# Editing a nanobody against a Dabb family protein

The target, a Dabb family protein from an Armatimonadota bacterium: MIIHTVYFWMADTATESDRDQTVADCRELLTQVPTVRSLHAGTPADTPPRDVVDGSFGVGLTVIFDDVAGAAVYDTHPKHLEFIERNKHAWAKVVVYDVAA

The starting nanobody (VHH): QVQLQESGGGLVQAGGSLRLSCTYSGQGYVIDRGGWFRQAPGKERETVATIEFFSPSTQYADAVKGRFTISRDNAKDTVYLEMNSLKPEDTAVYYCASRHYGSRSGDPSNWGQGTQVTVSS

Computed backbone of the complex, before any changes:
């Protein structure tokens, strides 16, 4: 199992509508990739702040694949590229964590 | 396929400034890194500066640190090279280059045609 977790930091010029569009497109475009087993997207949770909690991101995304081959299909899939193209204007920084489980 | 359009080259006196621009276009592509490279007569092409499109990371050749600044505008698909305190040694053809998202190579995927920068003493 591959747990693919992504955090997006919004550009200074990005609006709340831009952030919400990134979340919506995660749910609408990325779920069309056939190797996606599950997907969850949202904004920073209203949990208590702590030194180890980095709440500075704008959008969080977690995608589950069966294996590395499924993640590779997703990475270059037309729907994934469409997602990036529609939303990249709103992003200042993207960080990815891939976990083997 | 990606098309790269360069602008801003020319002739400038030593100590002067130029700003190069490179606009990326094409269907079915995503760029994750842009860069500027240069080739002086009789020399091999060298990296001048690179910039990540999805992080704040930049890299500069030692010879241009503190004088050149690379920046990007993801909304315009454009990379800029601000060149200040120009020296005759900066005279070269400057090439814009890009790397496709998902490339496993550090090497550029696409190249512009080049723009001449000439610094007179």
């Amino acid at each position: 199992m591959i747990i693919h977790t992504v955090y997006f930091w919004m550009a200074d010029t990005a609006t709340e509508s831009d952030r919400d569009q990134t979340v919506a497109d995660c749910r609408e475009l990325l779920t069309q990739v056939p190797t996606v087993r599950s997907l969850h997207a949202g904004t920073p949770a209203d949990t208590p702040p702590r030194d180890v909690v980095d709440g500075s991101f704008g959008v969080g995304l977690t995608v589950i694949f069966d294996d590395v081959a499924g993640a590779a299909v997703y990475d270059t899939h037309p729907k994934h590229l469409e997602f990036i193209e529609r939303n990249k204007h709103a992003w200042a920084k993207v960080v990815v964590y891939d976990v083997a489980a | 396929q990606v098309q790269l359009q360069e602008s801003g080259g020319g002739l400038v006196q030593a100590g002067g400034s130029l700003r190069l621009s490179c606009t990326y276009s094409g269907q079915g592509y995503v760029i994750d890194r842009g860069g500027w490279f240069r080739q002086a007569p009789g020399k091999e092409r060298e990296t001048v500066a690179t910039i990540e499109f999805f992080s704040p990371s930049t890299q500069y050749a030692d010879a241009v640190k503190g004088r050149f600044t690379i920046s990007r505008d993801n909304a315009k698909d454009t990379v800029y090279l601000e060149m200040n305190s120009l020296k005759p040694e900066d005279t070269a053809v400057y090439y814009c280059a890009s790397r496709h998202y998902g490339s496993r190579s550090g090497d550029p995927s696409n190249w512009g045609q080049g723009t001449q920068v000439t610094v007179s003493s």

The site on the target combines a helical surface, which includes Asp75, His80, Leu81, Ile84, Glu85 and Lys88, with the loop residue Trp91 and a strand carrying Ala92, Lys93 and Val94. The nanobody's CDR1 and CDR3 loops meet the helical part, while CDR2 reaches the strand. Residues are numbered sequentially along each chain, without an antibody numbering scheme.

All structures and binding effects here come from building and evaluating interfaces on a computer, and none has been measured.

## V30W

Q: The binder's Val30, in CDR1, rests against the target's Leu81 and Ile84. What happens with tryptophan in its place?

A: The mutant is less likely to bind, by the model, and the starting design remains the running best. No reliable binding pose emerges. Tryptophan is hydrophobic like this patch, but its double ring may be too bulky.

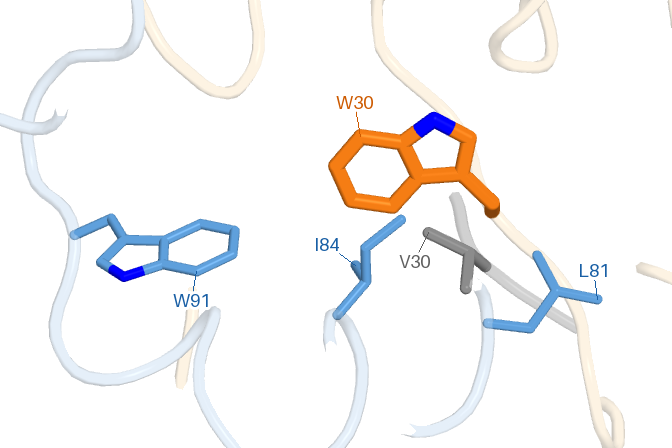
V30W beside target Leu81, Ile84 and Trp91, with the old side chain in gray, the new one in orange and target residues in blue. The close-ups each come from a single predicted structure, whose polar contacts are dashed; the text counts only contacts that most of the models share.

## V30I

Q: How does isoleucine, one carbon larger than Val30, fare against the same target pair, Leu81 and Ile84?

A: Predicted binding is essentially unchanged, so the running best stays. Ile30 keeps both contacts and also reaches the target's Glu85. There seems to be room for the extra carbon, but little reward.

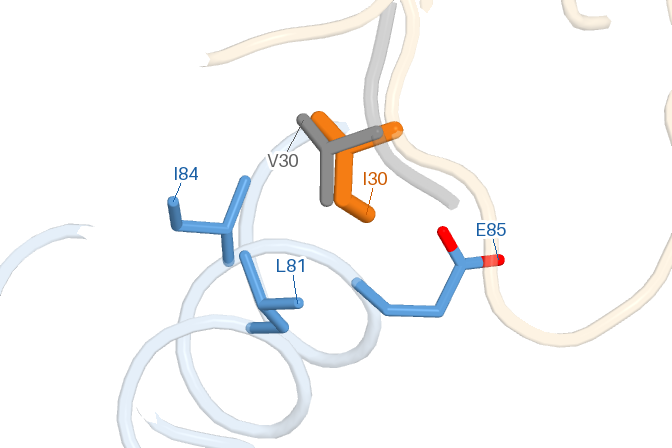
V30I with target Leu81, Ile84 and Glu85.

## V30I+G106P+D107E

Q: Val30 lies on the target's Leu81 and Ile84, while Gly106 and Asp107 in CDR3 make no lasting target contact. What if they become isoleucine, proline and glutamate, respectively?

A: Predicted binding is improved, and all three edits enter the running best. Ile30 covers the same two target residues, and neither CDR3 position gains a contact. Since V30I alone is neutral, the gain probably involves one or both CDR3 edits. Proline might stiffen the loop, though the contacts offer no explanation.

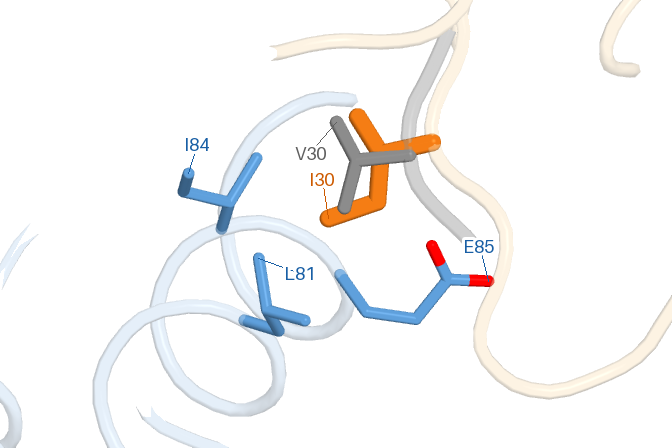
The V30I edit of this mutant, with target Leu81, Ile84 and Glu85.

## S55G

Q: Ser55 in CDR2 only grazes the target's Ala92 and Lys93. What does removing its side chain do?

A: This is expected to hurt badly, and serine stays. The model no longer places the nanobody with confidence. Such light contacts hardly account for the loss, so glycine may instead make the CDR2 backbone too flexible.

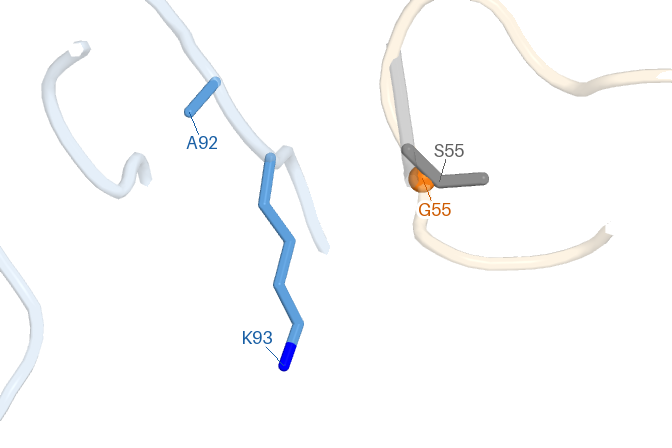
S55G next to target Ala92 and Lys93.

## P56A

Q: The next CDR2 residue, Pro56, leans on the target's Lys93. How does alanine compare?

A: By the model, this mutant is more likely to bind, and it becomes the running best. Ala56 merely brushes the target's Ala92, so extra packing is an unlikely cause. Removing the proline ring may let the loop settle more comfortably beside the strand.

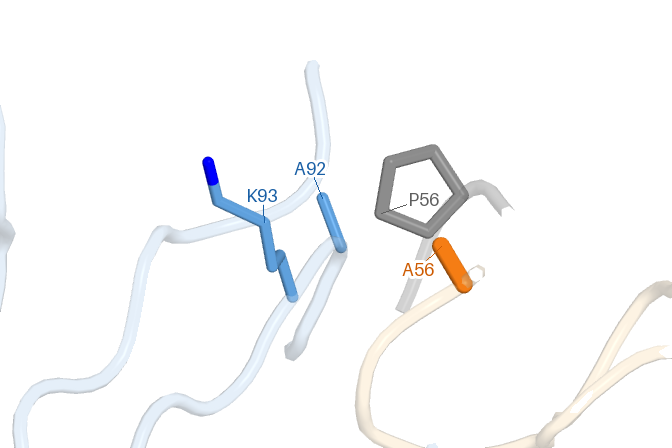
P56A next to target Ala92 and Lys93.

## F54Q

Q: Phe54 in CDR2 nestles against the target's Ile84, Trp91 and Val94, and its backbone hydrogen-bonds to that of Val94. What follows from a switch to glutamine?

A: Predicted binding is sharply reduced, and the edit is dropped. No dependable pose is found. A flexible, polar amide is probably a poor substitute for a flat, nonpolar ring among three hydrophobic side chains.

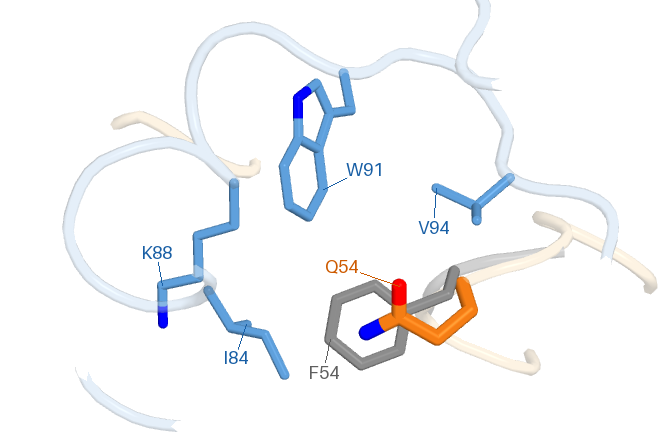
F54Q laid onto the earlier design's pose, with target Ile84, Lys88, Trp91 and Val94.

## I30R+F54Y+Y101I

Q: The binder's Ile30 touches target Leu81 and Ile84, and its Phe54 touches target Ile84, Trp91 and Val94. Tyr101 in CDR3 lies against target Asp75, His80, Leu81 and Ile84, with a hydrogen bond to Asp75. What if the three become arginine, tyrosine and isoleucine?

A: The model finds this mutant far less likely to bind, so the running best stands. Its placement on the target is uncertain. The edits bring a charge and a hydroxyl to hydrophobic surfaces and remove a hydrogen-bonding ring. Any of these could contribute, and their effects cannot be separated.

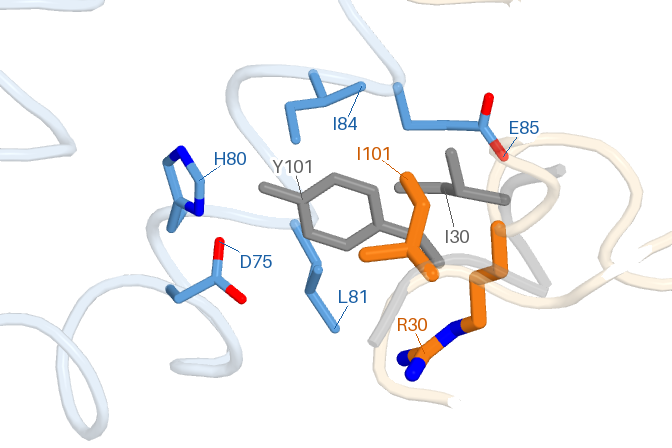
Y101I and I30R laid onto the earlier design's pose, with target Asp75, His80, Leu81, Ile84 and Glu85.

## G102A

Q: Gly102 in CDR3 makes glancing contact with the target's Thr76. What does adding a methyl group do?

A: The edit is expected to hurt and is not kept. Ala102 has no consistent target contact. Perhaps the loop needs a backbone shape here that glycine adopts more easily.

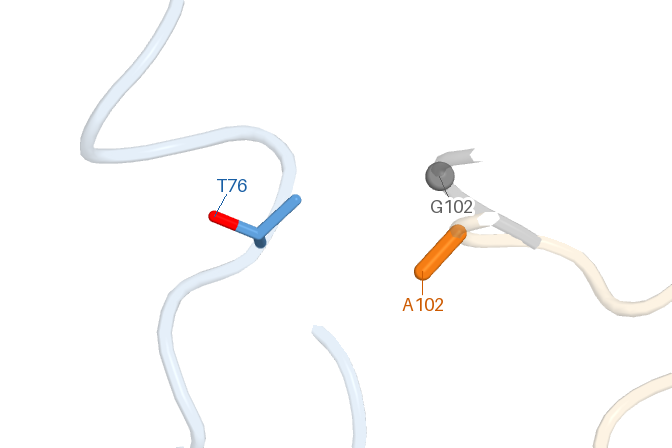
G102A near target Thr76.

## F53I

Q: Phe53 sits in CDR2 but has no regular partner on the target. What comes of changing it to isoleucine?

A: It is expected to help, and F53I joins the running best. Ile53 has no target partner either, so the contacts leave the gain unexplained. An indirect effect on how the loop presents Phe54 is one possibility.

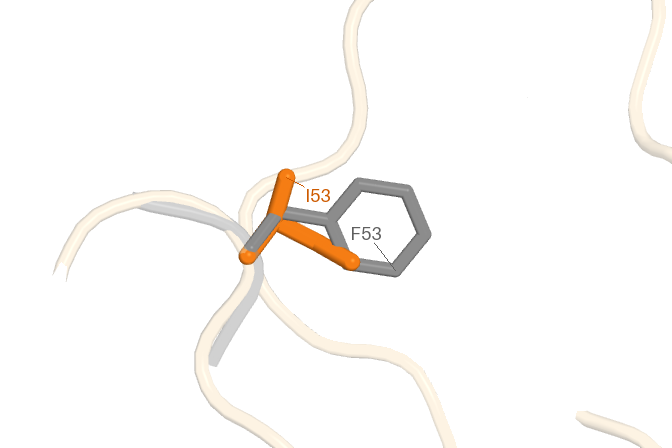
F53I, with no target residue close enough to be drawn.

## Y29E+I30F+Y101R

Q: In CDR1, Tyr29 skims target Glu85 and Lys88, and Ile30 rests on target Leu81 and Ile84. The binder's Tyr101 spans target Asp75, His80, Leu81 and Ile84. How do glutamate, phenylalanine and arginine fare in these three places?

A: Predicted binding is greatly reduced, and none of the edits is carried forward. The model cannot settle on a pose. Glu29 may repel the target's Glu85, Phe30 may crowd the helix, and Arg101 may pack less well than a ring, but no single edit can be blamed.

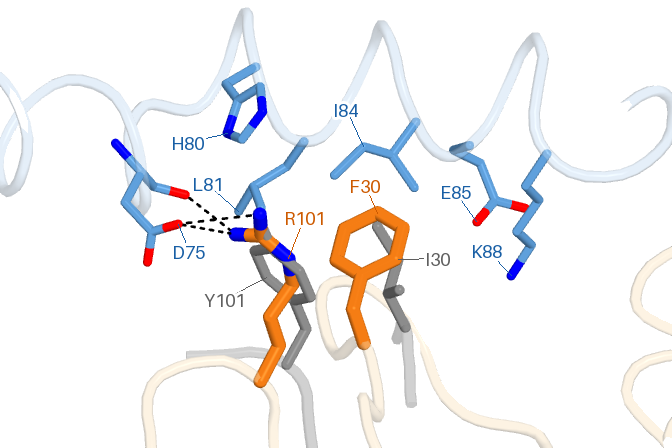
Y101R and I30F with target Asp75, His80, Leu81, Ile84, Glu85 and Lys88.

## P108L

Q: Pro108 in CDR3 forms no persistent contact with the target. What is the effect of leucine here?

A: Predicted binding stays about the same, and the running best keeps proline. Leu108 does not engage the target either, which suggests that the interface depends little on this proline.

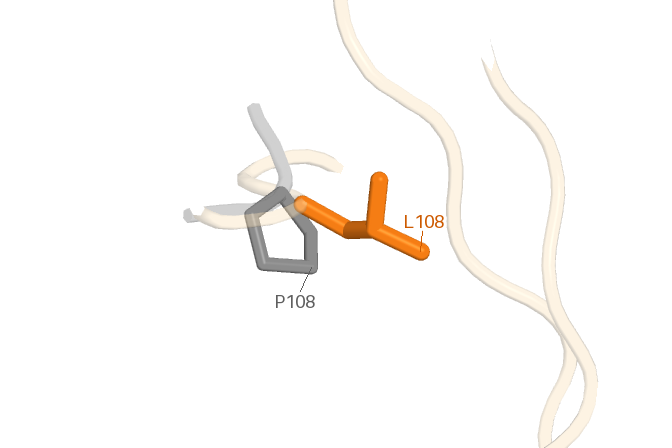
P108L, with no target residue near enough to show.

## R104T

Q: Arg104, also in CDR3, has no stable hold on the target. What happens when it becomes threonine?

A: Binding is less likely, by the model, so arginine stays. Thr104 also lacks a steady partner, so direct contacts do not explain the loss. Arginine's positive charge might offer a longer-range attraction to the target's Asp75.

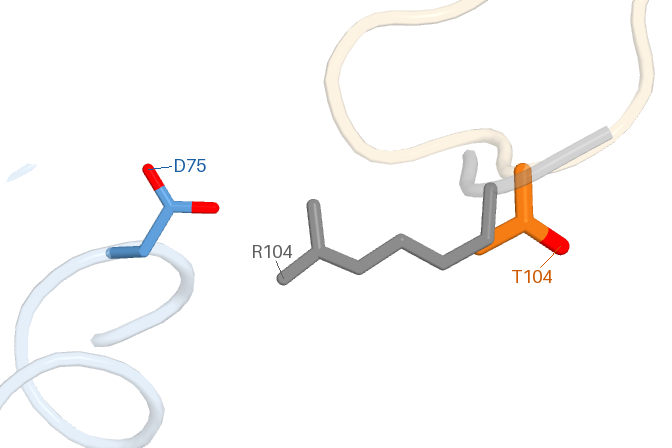
R104T with target Asp75.

## I31A+S55A+H100E

Q: Ser55 in CDR2 now lightly touches the target's Lys93 and Val94, while Ile31 in CDR1 and His100 in CDR3 have no sustained target contact. What if the first two become alanine and the histidine becomes glutamate?

A: Together the edits improve predicted binding, giving a new running best. Ala55 keeps the same light contacts and the other two gain none, so the source of the improvement is unclear. The serine hydroxyl does appear dispensable here, which fits the idea that S55G suffers from flexibility.

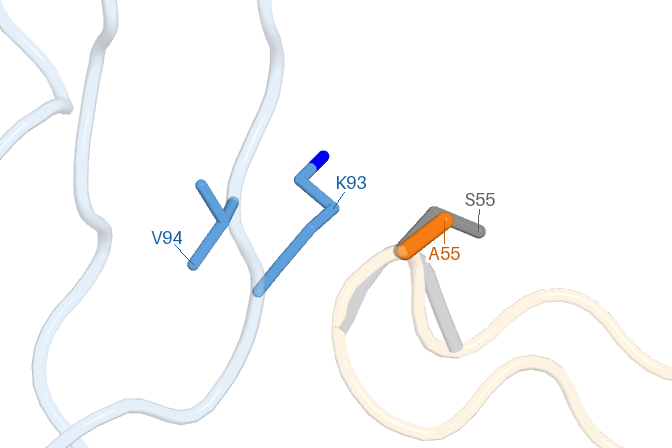
S55A beside target Lys93 and Val94.

## F54N

Q: The binder's Phe54 still sits against target Ile84, Trp91 and Val94, with its backbone bonded to Val94. How does asparagine do there?

A: The mutant is much less likely to bind, by the model, and is set aside. It yields no trustworthy pose. Asparagine is short and polar, and probably cannot cover the hydrophobic cluster.

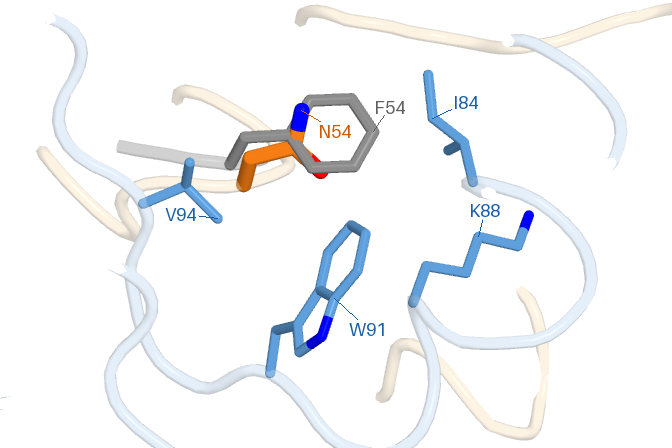
F54N laid onto the earlier design's pose, with target Ile84, Lys88, Trp91 and Val94.

## I30N

Q: Ile30 in CDR1 makes nonpolar contact with the target's Leu81 and Ile84. What about asparagine, which is similar in size but polar?

A: Predicted binding is reduced, and isoleucine is retained. Asn30 hydrogen-bonds to the target's Lys88 and the backbone of Leu81, and lies against Ile84 and Glu85. These bonds apparently fail to repay the lost hydrophobic packing on Leu81 and the cost of stripping water from an amide.

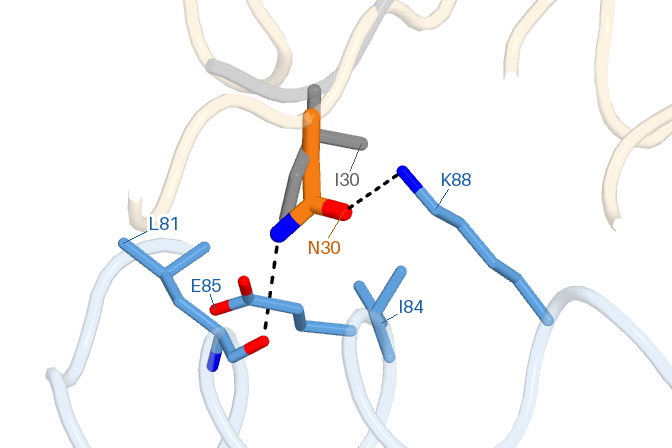
I30N with target Leu81, Ile84, Glu85 and Lys88.

## F54Q alongside Ile53 and Ala55

Q: Both neighbors of the binder's Phe54 have changed since glutamine was first tried, while its contacts with target Ile84, Trp91 and Val94 persist. What does F54Q do in this setting?

A: It is again expected to hurt severely, and the running best is unchanged. No convincing pose appears. The same result in two backgrounds suggests that the phenyl ring itself matters.

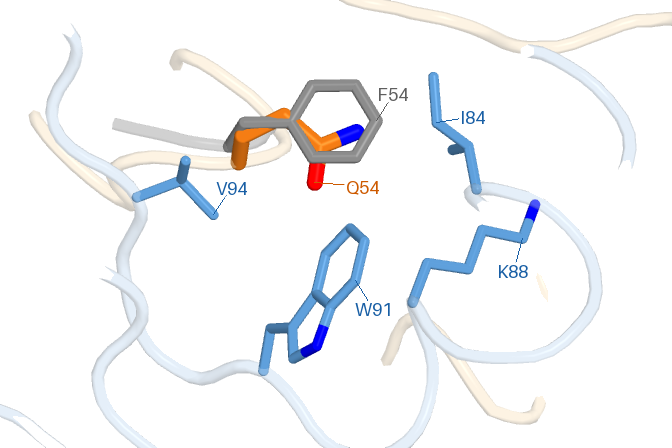
F54Q overlaid on the earlier design's pose, with target Ile84, Lys88, Trp91 and Val94.

## V30I+I31A+F53I+S55A+P56A+H100E+G106P+D107E

The overall best design carries these eight edits and is far more likely to bind than the starting nanobody, by the model. Its interface is predicted with confidence.

Its sequence: QVQLQESGGGLVQAGGSLRLSCTYSGQGYIADRGGWFRQAPGKERETVATIEIFAASTQYADAVKGRFTISRDNAKDTVYLEMNSLKPEDTAVYYCASREYGSRSPEPSNWGQGTQVTVSS

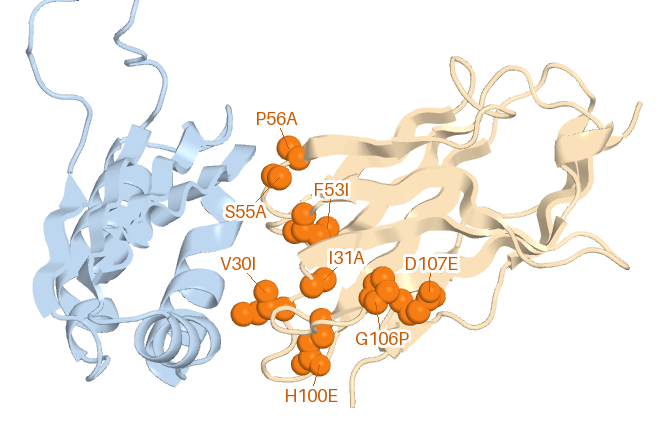
The whole final complex, with the target in pale blue, the binder in pale orange and side chains that differ from the start as orange spheres.

## What this target wants from a binder

The predictions favor three binder side chains gathered around the target's Ile84. The clearest preference is for phenylalanine at 54, which also covers target Trp91 and Val94 and pairs its backbone with the strand. Position 30 suits a modest aliphatic residue, valine or isoleucine, against target Leu81. Tyrosine at 101 supplies a ring for the helical surface and a hydrogen bond to target Asp75, although it is only ever replaced alongside other edits.

The modelled framework adds contacts that no mutant tests. The binder's Arg72 hydrogen-bonds to the backbone of target Ala92, its Ala75 rests on target His89, and its Asp77 forms a salt bridge with target Lys88 despite lying near the like-charged Glu85.

Around this core, the predictions favor Ile53 and Ala56 in CDR2, the latter resting on target Lys93 in the final complex. The other retained edits are supported only in groups. The gains come with little new contact, so loop shape may matter as well as direct packing.

The predictions argue against polar amides at binder position 54, tryptophan or asparagine at 30, glycine at 55, alanine at 102 and threonine at 104. On this target's hydrophobic patch, they favor well-fitted nonpolar packing over added hydrogen bonds.